# Minibinder variants against a polymerase nucleotidyl transferase domain

The target is a polymerase nucleotidyl transferase domain-containing protein from the PVC group.

Target sequence: MLENLPAPLLPHADALRQCLEAFDRVMPVQAVYLFGSYARGDARPDSDVDLCIVSEGAERQLEAAARLRHVMWDIWPRPSFTLVPIAPGRLAEKKSCGDHFFKTVLEEGIRLASKN

Starting binder: MEDILEELERLRRKVERRIEEAPTPYQRRIFESLKREVEILIEEARRGKIDEELYRAVRKLDEKIEVAAVIYLIAPYGLDNPDEYIEFFRRLQ

A model of the two together, with the target as the first chain:
Amino acid sequence: MLENLPAPLLPHADALRQCLEAFDRVMPVQAVYLFGSYARGDARPDSDVDLCIVSEGAERQLEAAARLRHVMWDIWPRPSFTLVPIAPGRLAEKKSCGDHFFKTVLEEGIRLASKN
Amino acid sequence: MEDILEELERLRRKVERRIEEAPTPYQRRIFESLKREVEILIEEARRGKIDEELYRAVRKLDEKIEVAAVIYLIAPYGLDNPDEYIEFFRRLQ
């Protein structure tokens, strides 16, 4: 399920797994990319774990972000997350038009999970 | 969830980082407003007003901070759904 997890996140592997399973129960999770400081290798202990959640259920990105946040509220202990959801079709469009943020996620990010 | 003050302090640090990293005055003002909300709840918790209303307020505030962070991350490069963006900021007021 989880793959390519950087060493600093290995102590959090069970919490990550539980969160991804909770996300998948409320919307299909097609892929998960780690981005930001943990992907770059310059994270601090208090840094967020930045995840891009690719899901058909994320057409309304802000509602999806809130919903994913809600379902993991009681999963503890866990690291602090920032969750950026995006639908697969939208991600493909962002890639094709050269969107800077999602280009960075796809090029510099670490794929932690795919095709649940 | 274990110690509400500890959770509120974590939220304050997260928002302070967002303020420092904000690329625009709009984003900075959003996080500054959220920081004021966190500080109000910290003060209430320190006075011993730790009840169900406080827990609900903290959950809601955590959600607002998350949504604002998503906007921060993608808004410099454009949002696909402008109605969603407008709706979020309307709710902040």

All structures and binding outcomes described here are computed rather than measured.

## Binder helix 1 and the far end of helix 3

R18S shortens a binder helix 1 arginine that forms a salt bridge with target D48 and a hydrogen bond with target T82. The predicted consequence is preserved binding, and the starting design remains the running best. Serine makes no lasting contact, while binder K14 now also packs against D48. The arginine's interactions appear dispensable, perhaps because other basic residues already engage D48.

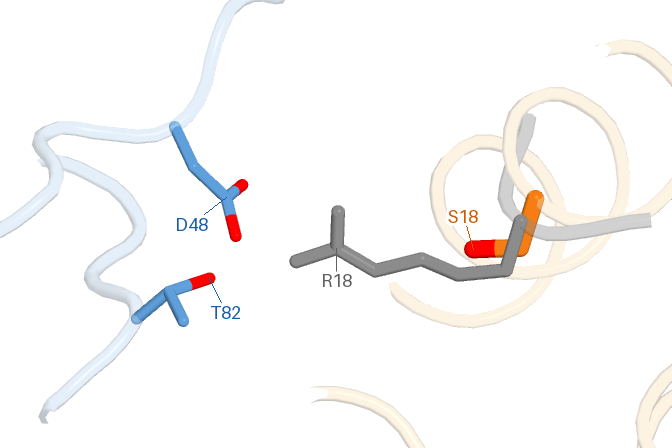
R18S beside target D48 and T82, with the old side chain gray, the new one orange and target residues blue. Dashes in these pictures mark polar contacts in a single prediction; the description keeps to bonds found in a majority of the models.

E2D alters a binder N-terminal residue that only grazes target W76. When it is modeled, the complex is essentially unaffected, and the mutation is not kept. Aspartate has no persistent contact, and binder M1 leaves target W73, suggesting that this tip contributes little.

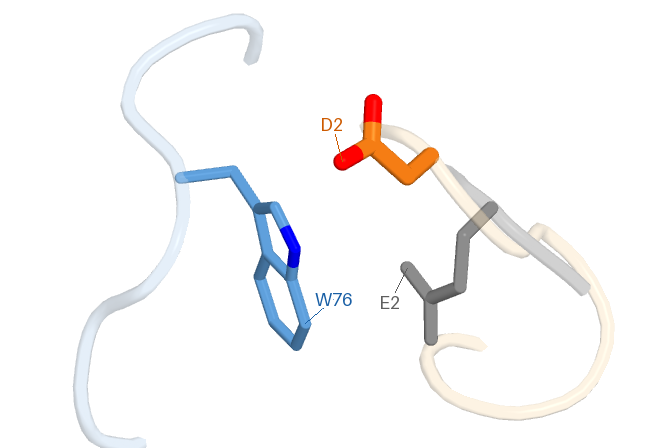
E2D near target W76.

L73K replaces a binder helix 3 leucine that rests against target F101. The variant is predicted to bind far worse and is discarded. No reliable bound arrangement emerges, plausibly because a charged amine is costly to bury in a hydrophobic patch.

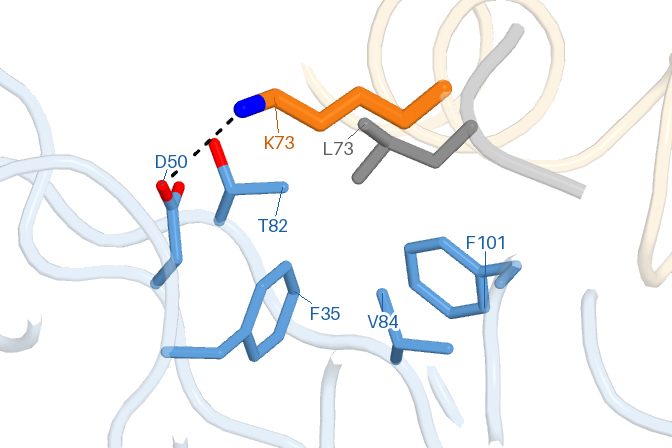
L73K with target F35, D50, T82, V84 and F101.

I71S changes a binder helix 3 residue that packs against target L62. The expected consequence is little change in binding, so isoleucine stays. Serine still touches L62, and a large hydrophobic side chain seems unnecessary here.

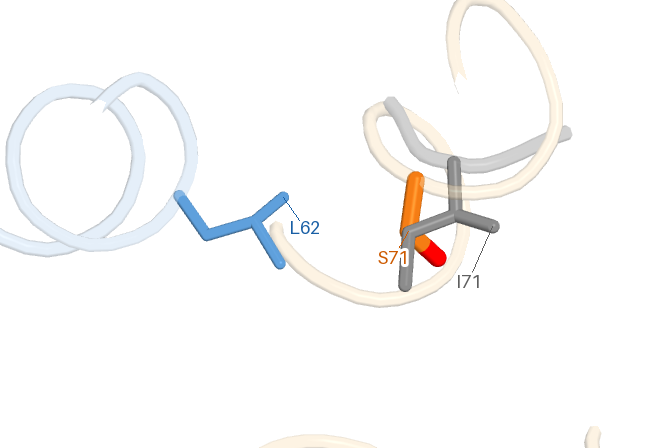
I71S next to target L62.

R18L returns to the binder arginine that engages target D48 and T82. When it is modeled, the complex is severely destabilized, and the mutation is dropped. The binder has no dependable placement. Since serine is tolerated, the lost salt bridge cannot be the whole cause; a bulky nonpolar group may be unsuited to these polar surroundings.

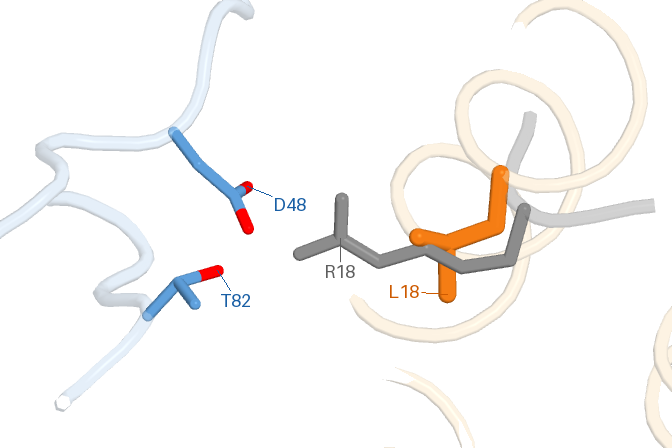
R18L with target D48 and T82.

## Helix 3 and the target surface from L62 to F102

E66N mutates a binder glutamate in mid-helix 3 that packs and forms a salt bridge with target R69 and hydrogen-bonds to the backbone of target L83. The variant is predicted to bind better and becomes the running best. Asparagine hydrogen-bonds to both partners and packs against both. Elsewhere, binder R10 gains a hydrogen bond to the target R78 backbone, and binder R59 one to the target H70 backbone. A short, neutral amide, able to donate and accept hydrogen bonds, probably fits beside the target strand more easily than a longer carboxylate.

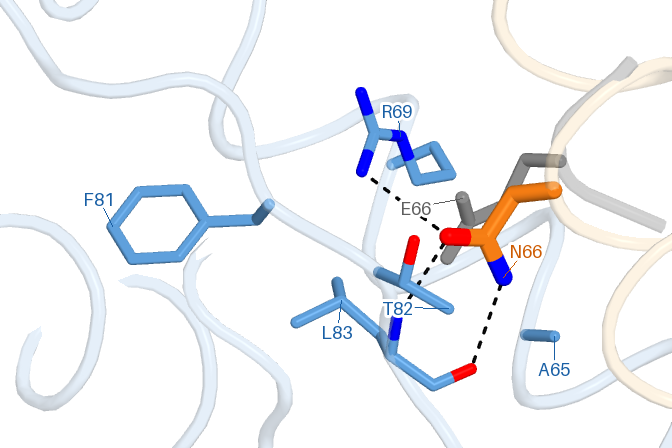
E66N among target A65, R69, F81, T82 and L83.

E7Q, I71L, I74Y and R91Y enter the binder together. Beforehand, E7 brushes target W76, I71 packs against target L62, I74 packs against target F102, and R91 lies near the like-charged target R60. The predicted consequence is preserved binding, and the set is not adopted. Q7 packs against target W73, L71 loses regular contact, Y74 keeps F102 and hydrogen-bonds to target Q61, and Y91 skims L62. Gains and losses may cancel, but the individual effects cannot be separated.

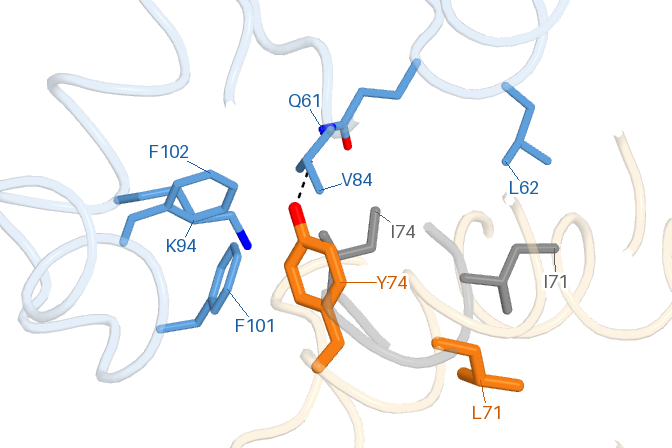
I74Y and I71L with target Q61, L62, V84, K94, F101 and F102.

D62E lengthens a binder helix 3 aspartate that forms a salt bridge with target R69 and lies against target W73. When it is modeled, the complex is strongly destabilized, so aspartate is retained. No credible docked structure results. The charge is unchanged, which suggests that the extra methylene crowds the site or misplaces the carboxylate.

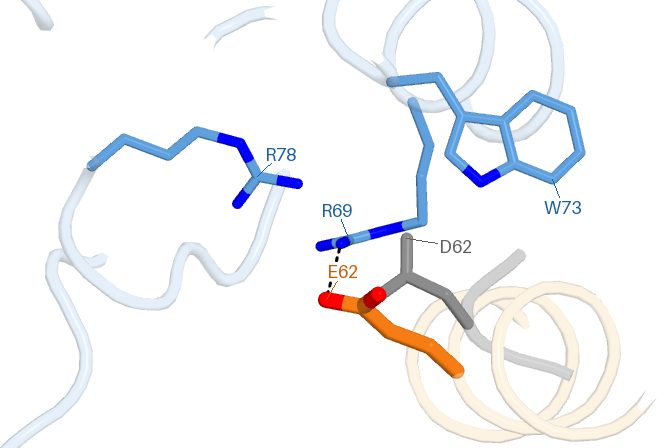
D62E beside target R69, W73 and R78.

R59K swaps a binder helix 3 arginine that hydrogen-bonds to the side chain and backbone of target H70 and packs against H70 and target W73. The variant is predicted to bind about as well, leaving the running best unchanged. Lysine keeps the packing and the side-chain hydrogen bond, so either long basic residue seems adequate.

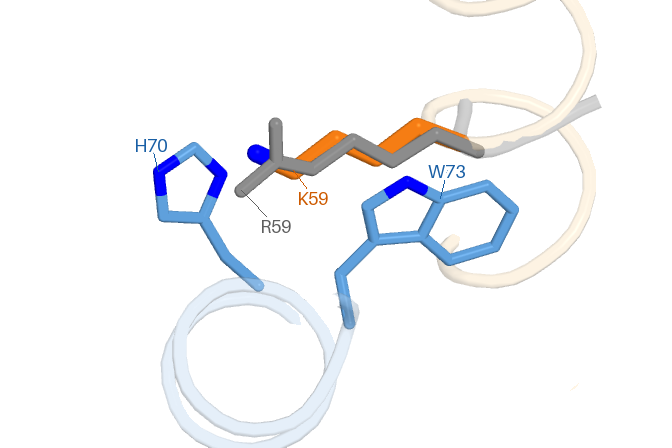
R59K with target H70 and W73.

N66F puts an aromatic ring in place of the binder asparagine that links target R69 and the L83 backbone. The computed consequence is greatly weakened binding, and the mutation is set aside. The complex has no well-defined arrangement. Phenylalanine cannot make the side-chain hydrogen bonds and is probably too large for the space.

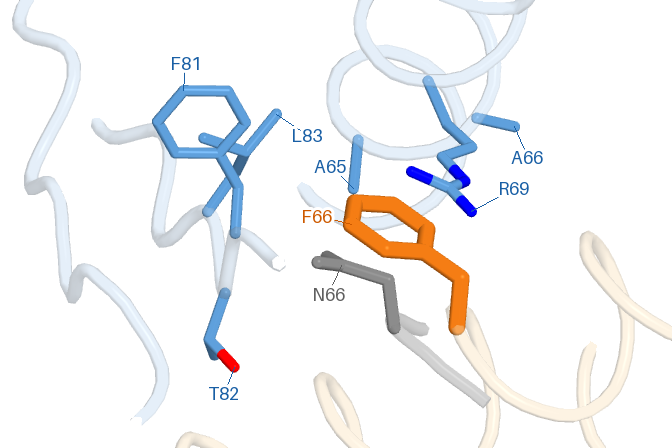
N66F among target A65, A66, R69, F81, T82 and L83.

L73F enlarges the binder leucine that, in the running best, touches target F35 and F101. When it is modeled, the complex is about as stable, and leucine stays. The ring keeps both contacts and reaches target V84, which binder V70 gives up. Together with L73K, this suggests that hydrophobic character matters more here than exact shape.

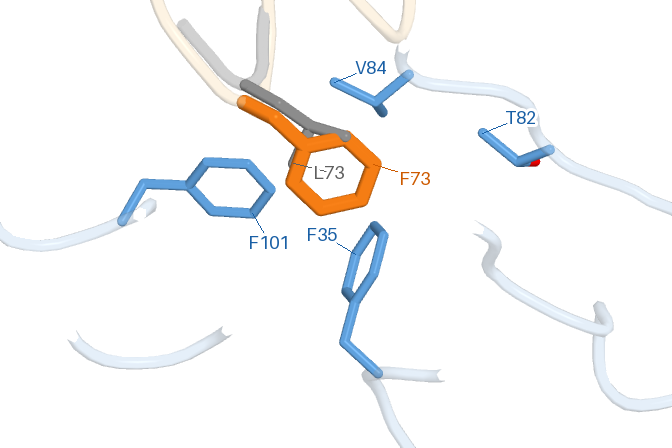
L73F against target F35, T82, V84 and F101.

N66Q extends the binder amide that hydrogen-bonds to target R69 and L83. The variant is predicted to bind far worse and is not kept. No trustworthy binding geometry is found, although the functional group is unchanged. Length therefore seems important. Glutamate, equally long, may be tolerated because its salt bridge with R69 partly compensates.

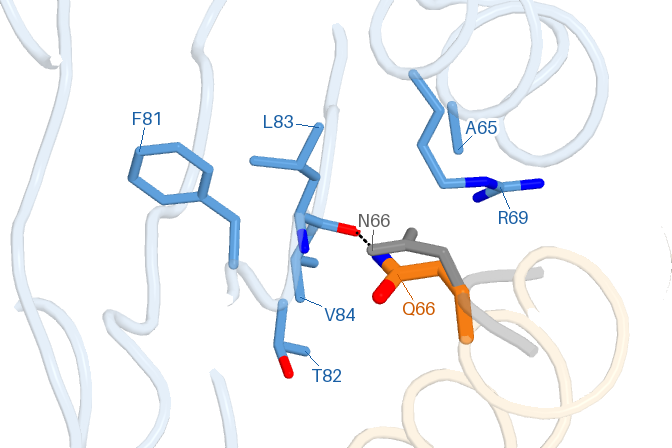
N66Q with target A65, R69, F81, T82, L83 and V84.

I71T revisits the binder isoleucine lying against target L62. The predicted consequence is weakened binding, so isoleucine is retained. Threonine only brushes L62, binder V70 loses its own contact there, and binder R59 loses its bond to the target H70 backbone. The helix may sit slightly differently, but the contacts do not clearly explain why threonine is costly when serine is not.

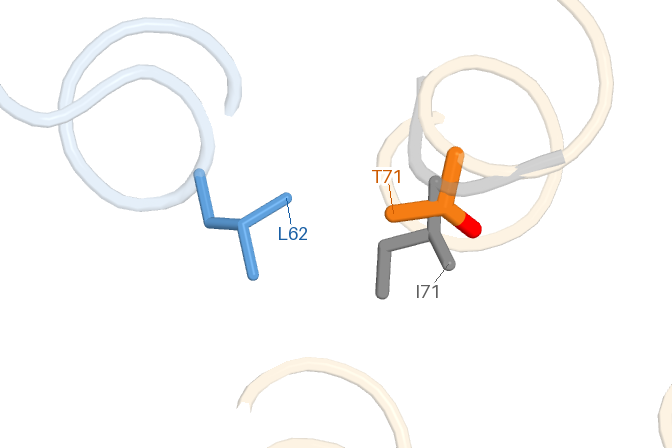
I71T next to target L62.

## The tryptophan edge and the face of helix 3

D3R reverses the charge of a residue at the start of binder helix 1 that has no stable target contact. When it is modeled, the complex is stabilized, and this variant becomes the running best, carrying E66N. Arginine packs against target W73 and W76 and hydrogen-bonds to the W73 backbone, while binder M1 leaves both rings. Binder E7 gains a salt bridge with target R78, and binder R10 packs against target P79. A long cationic side chain suits aromatic faces, which probably outweighs its closeness to the positive R78.

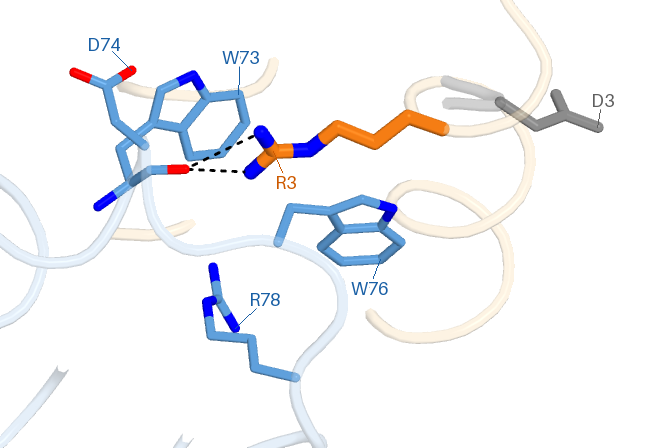
D3R with target W73, D74, W76 and R78.

A69V enlarges a binder helix 3 alanine that makes only glancing contact with target T82. The variant is predicted to bind better and is carried forward as the running best. Valine is scarcely more engaged with T82, so its own contacts do not explain the gain. Binder E63 and V67 gain packing against target A66 and A65, respectively, and binder R91 pairs with target E63. Meanwhile, binder N66 loses target L83 and binder V70 loses target L62. A small repositioning of the helix is a possible cause.

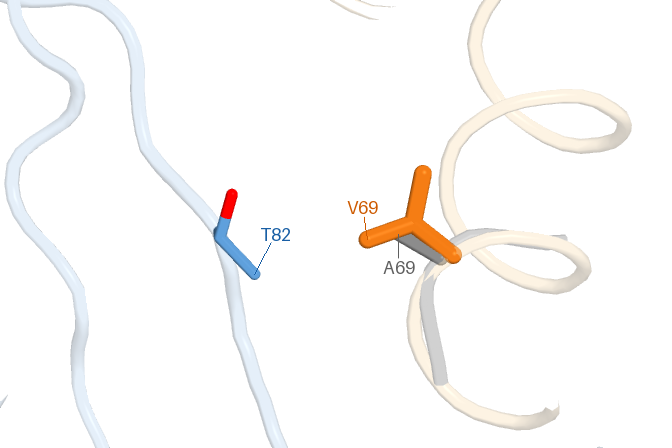
A69V near target T82.

Y55E, R59K, V67M and D80A are introduced together. In binder helix 3, Y55 grazes target W73, R59 hydrogen-bonds to target H70 and packs against W73, and V67 packs against target L62, A65 and A66. Binder loop residue D80 forms a salt bridge with target K94. The predicted consequence is strengthened binding, and all four mutations join the running best.

Binder E55 now hydrogen-bonds to and packs against W73, K59 keeps only W73, M67 keeps only L62, and A80 rests against target R90. Binder N66 regains target L83, and binder R17 forms a salt bridge with target D46. Closer engagement of W73 may help, but no single mutation can be credited; R59K alone is neutral in an earlier background.

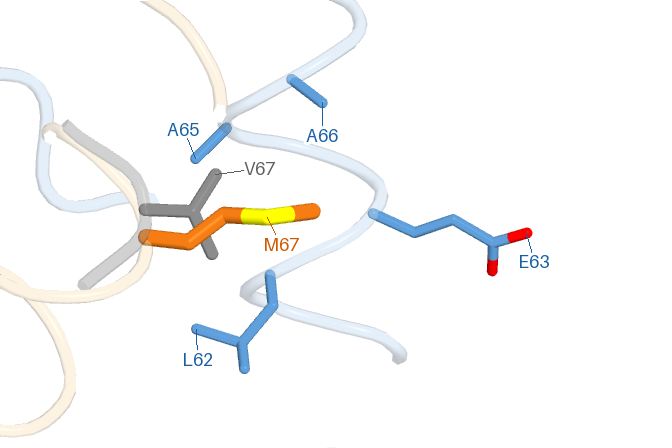
V67M with target L62, E63, A65 and A66.

M67A trims the binder methionine that packs against target L62. When it is modeled, the complex is largely unaffected, and methionine stays. Alanine still touches L62, although a few contacts elsewhere lapse, including the salt bridge between binder E87 and target R60. Bulk at position 67 appears unnecessary.

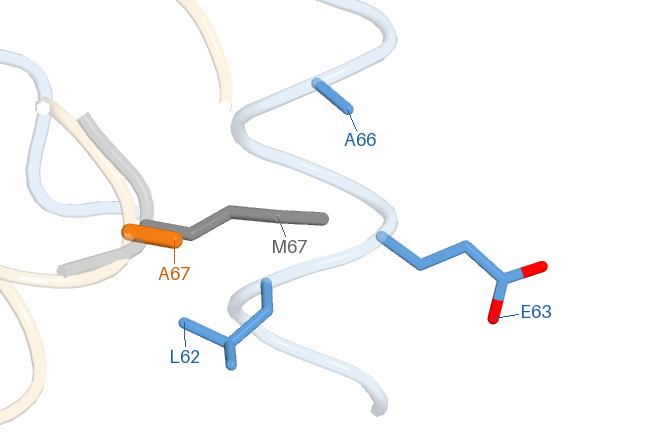
M67A with target L62, E63 and A66.

## The resulting interface

The best design overall carries D3R, Y55E, R59K, E66N, V67M, A69V and D80A. It is predicted to bind far better than the starting binder, with a confidently modeled interface.

Final binder: MERILEELERLRRKVERRIEEAPTPYQRRIFESLKREVEILIEEARRGKIDEELERAVKKLDEKINMAVVIYLIAPYGLANPDEYIEFFRRLQ

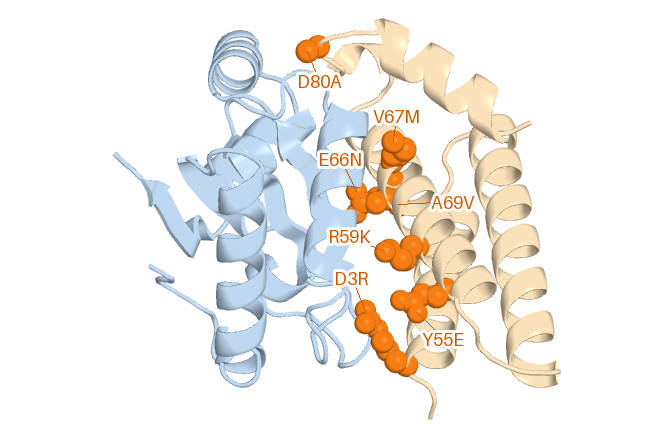
The whole final complex, with the target pale blue, the binder pale orange and side chains that differ from the start as orange spheres.

The predictions favor short polar side chains at the center of binder helix 3: aspartate at 62 facing target R69, and asparagine at 66 between R69 and the target L83 backbone. Farther along, they favor leucine or phenylalanine at 73 against target F35 and F101, with binder V70 and I74 extending the hydrophobic contact. Valine is preferred to alanine at 69.

At the target's W73 and W76 edge, the models favor arginine at binder position 3, with binder E55, V58 and K59 also lining W73. Binder K14 and R17 complement target D48 and D46, although they are not tested by mutation. Binder positions 2, 59 and 67 tolerate the substitutions tried, and 18 and 71 accept serine.

The changes to avoid, according to the predictions, are lengthening binder D62 to glutamate, replacing N66 with glutamine or phenylalanine, and placing lysine at 73, leucine at 18 or threonine at 71.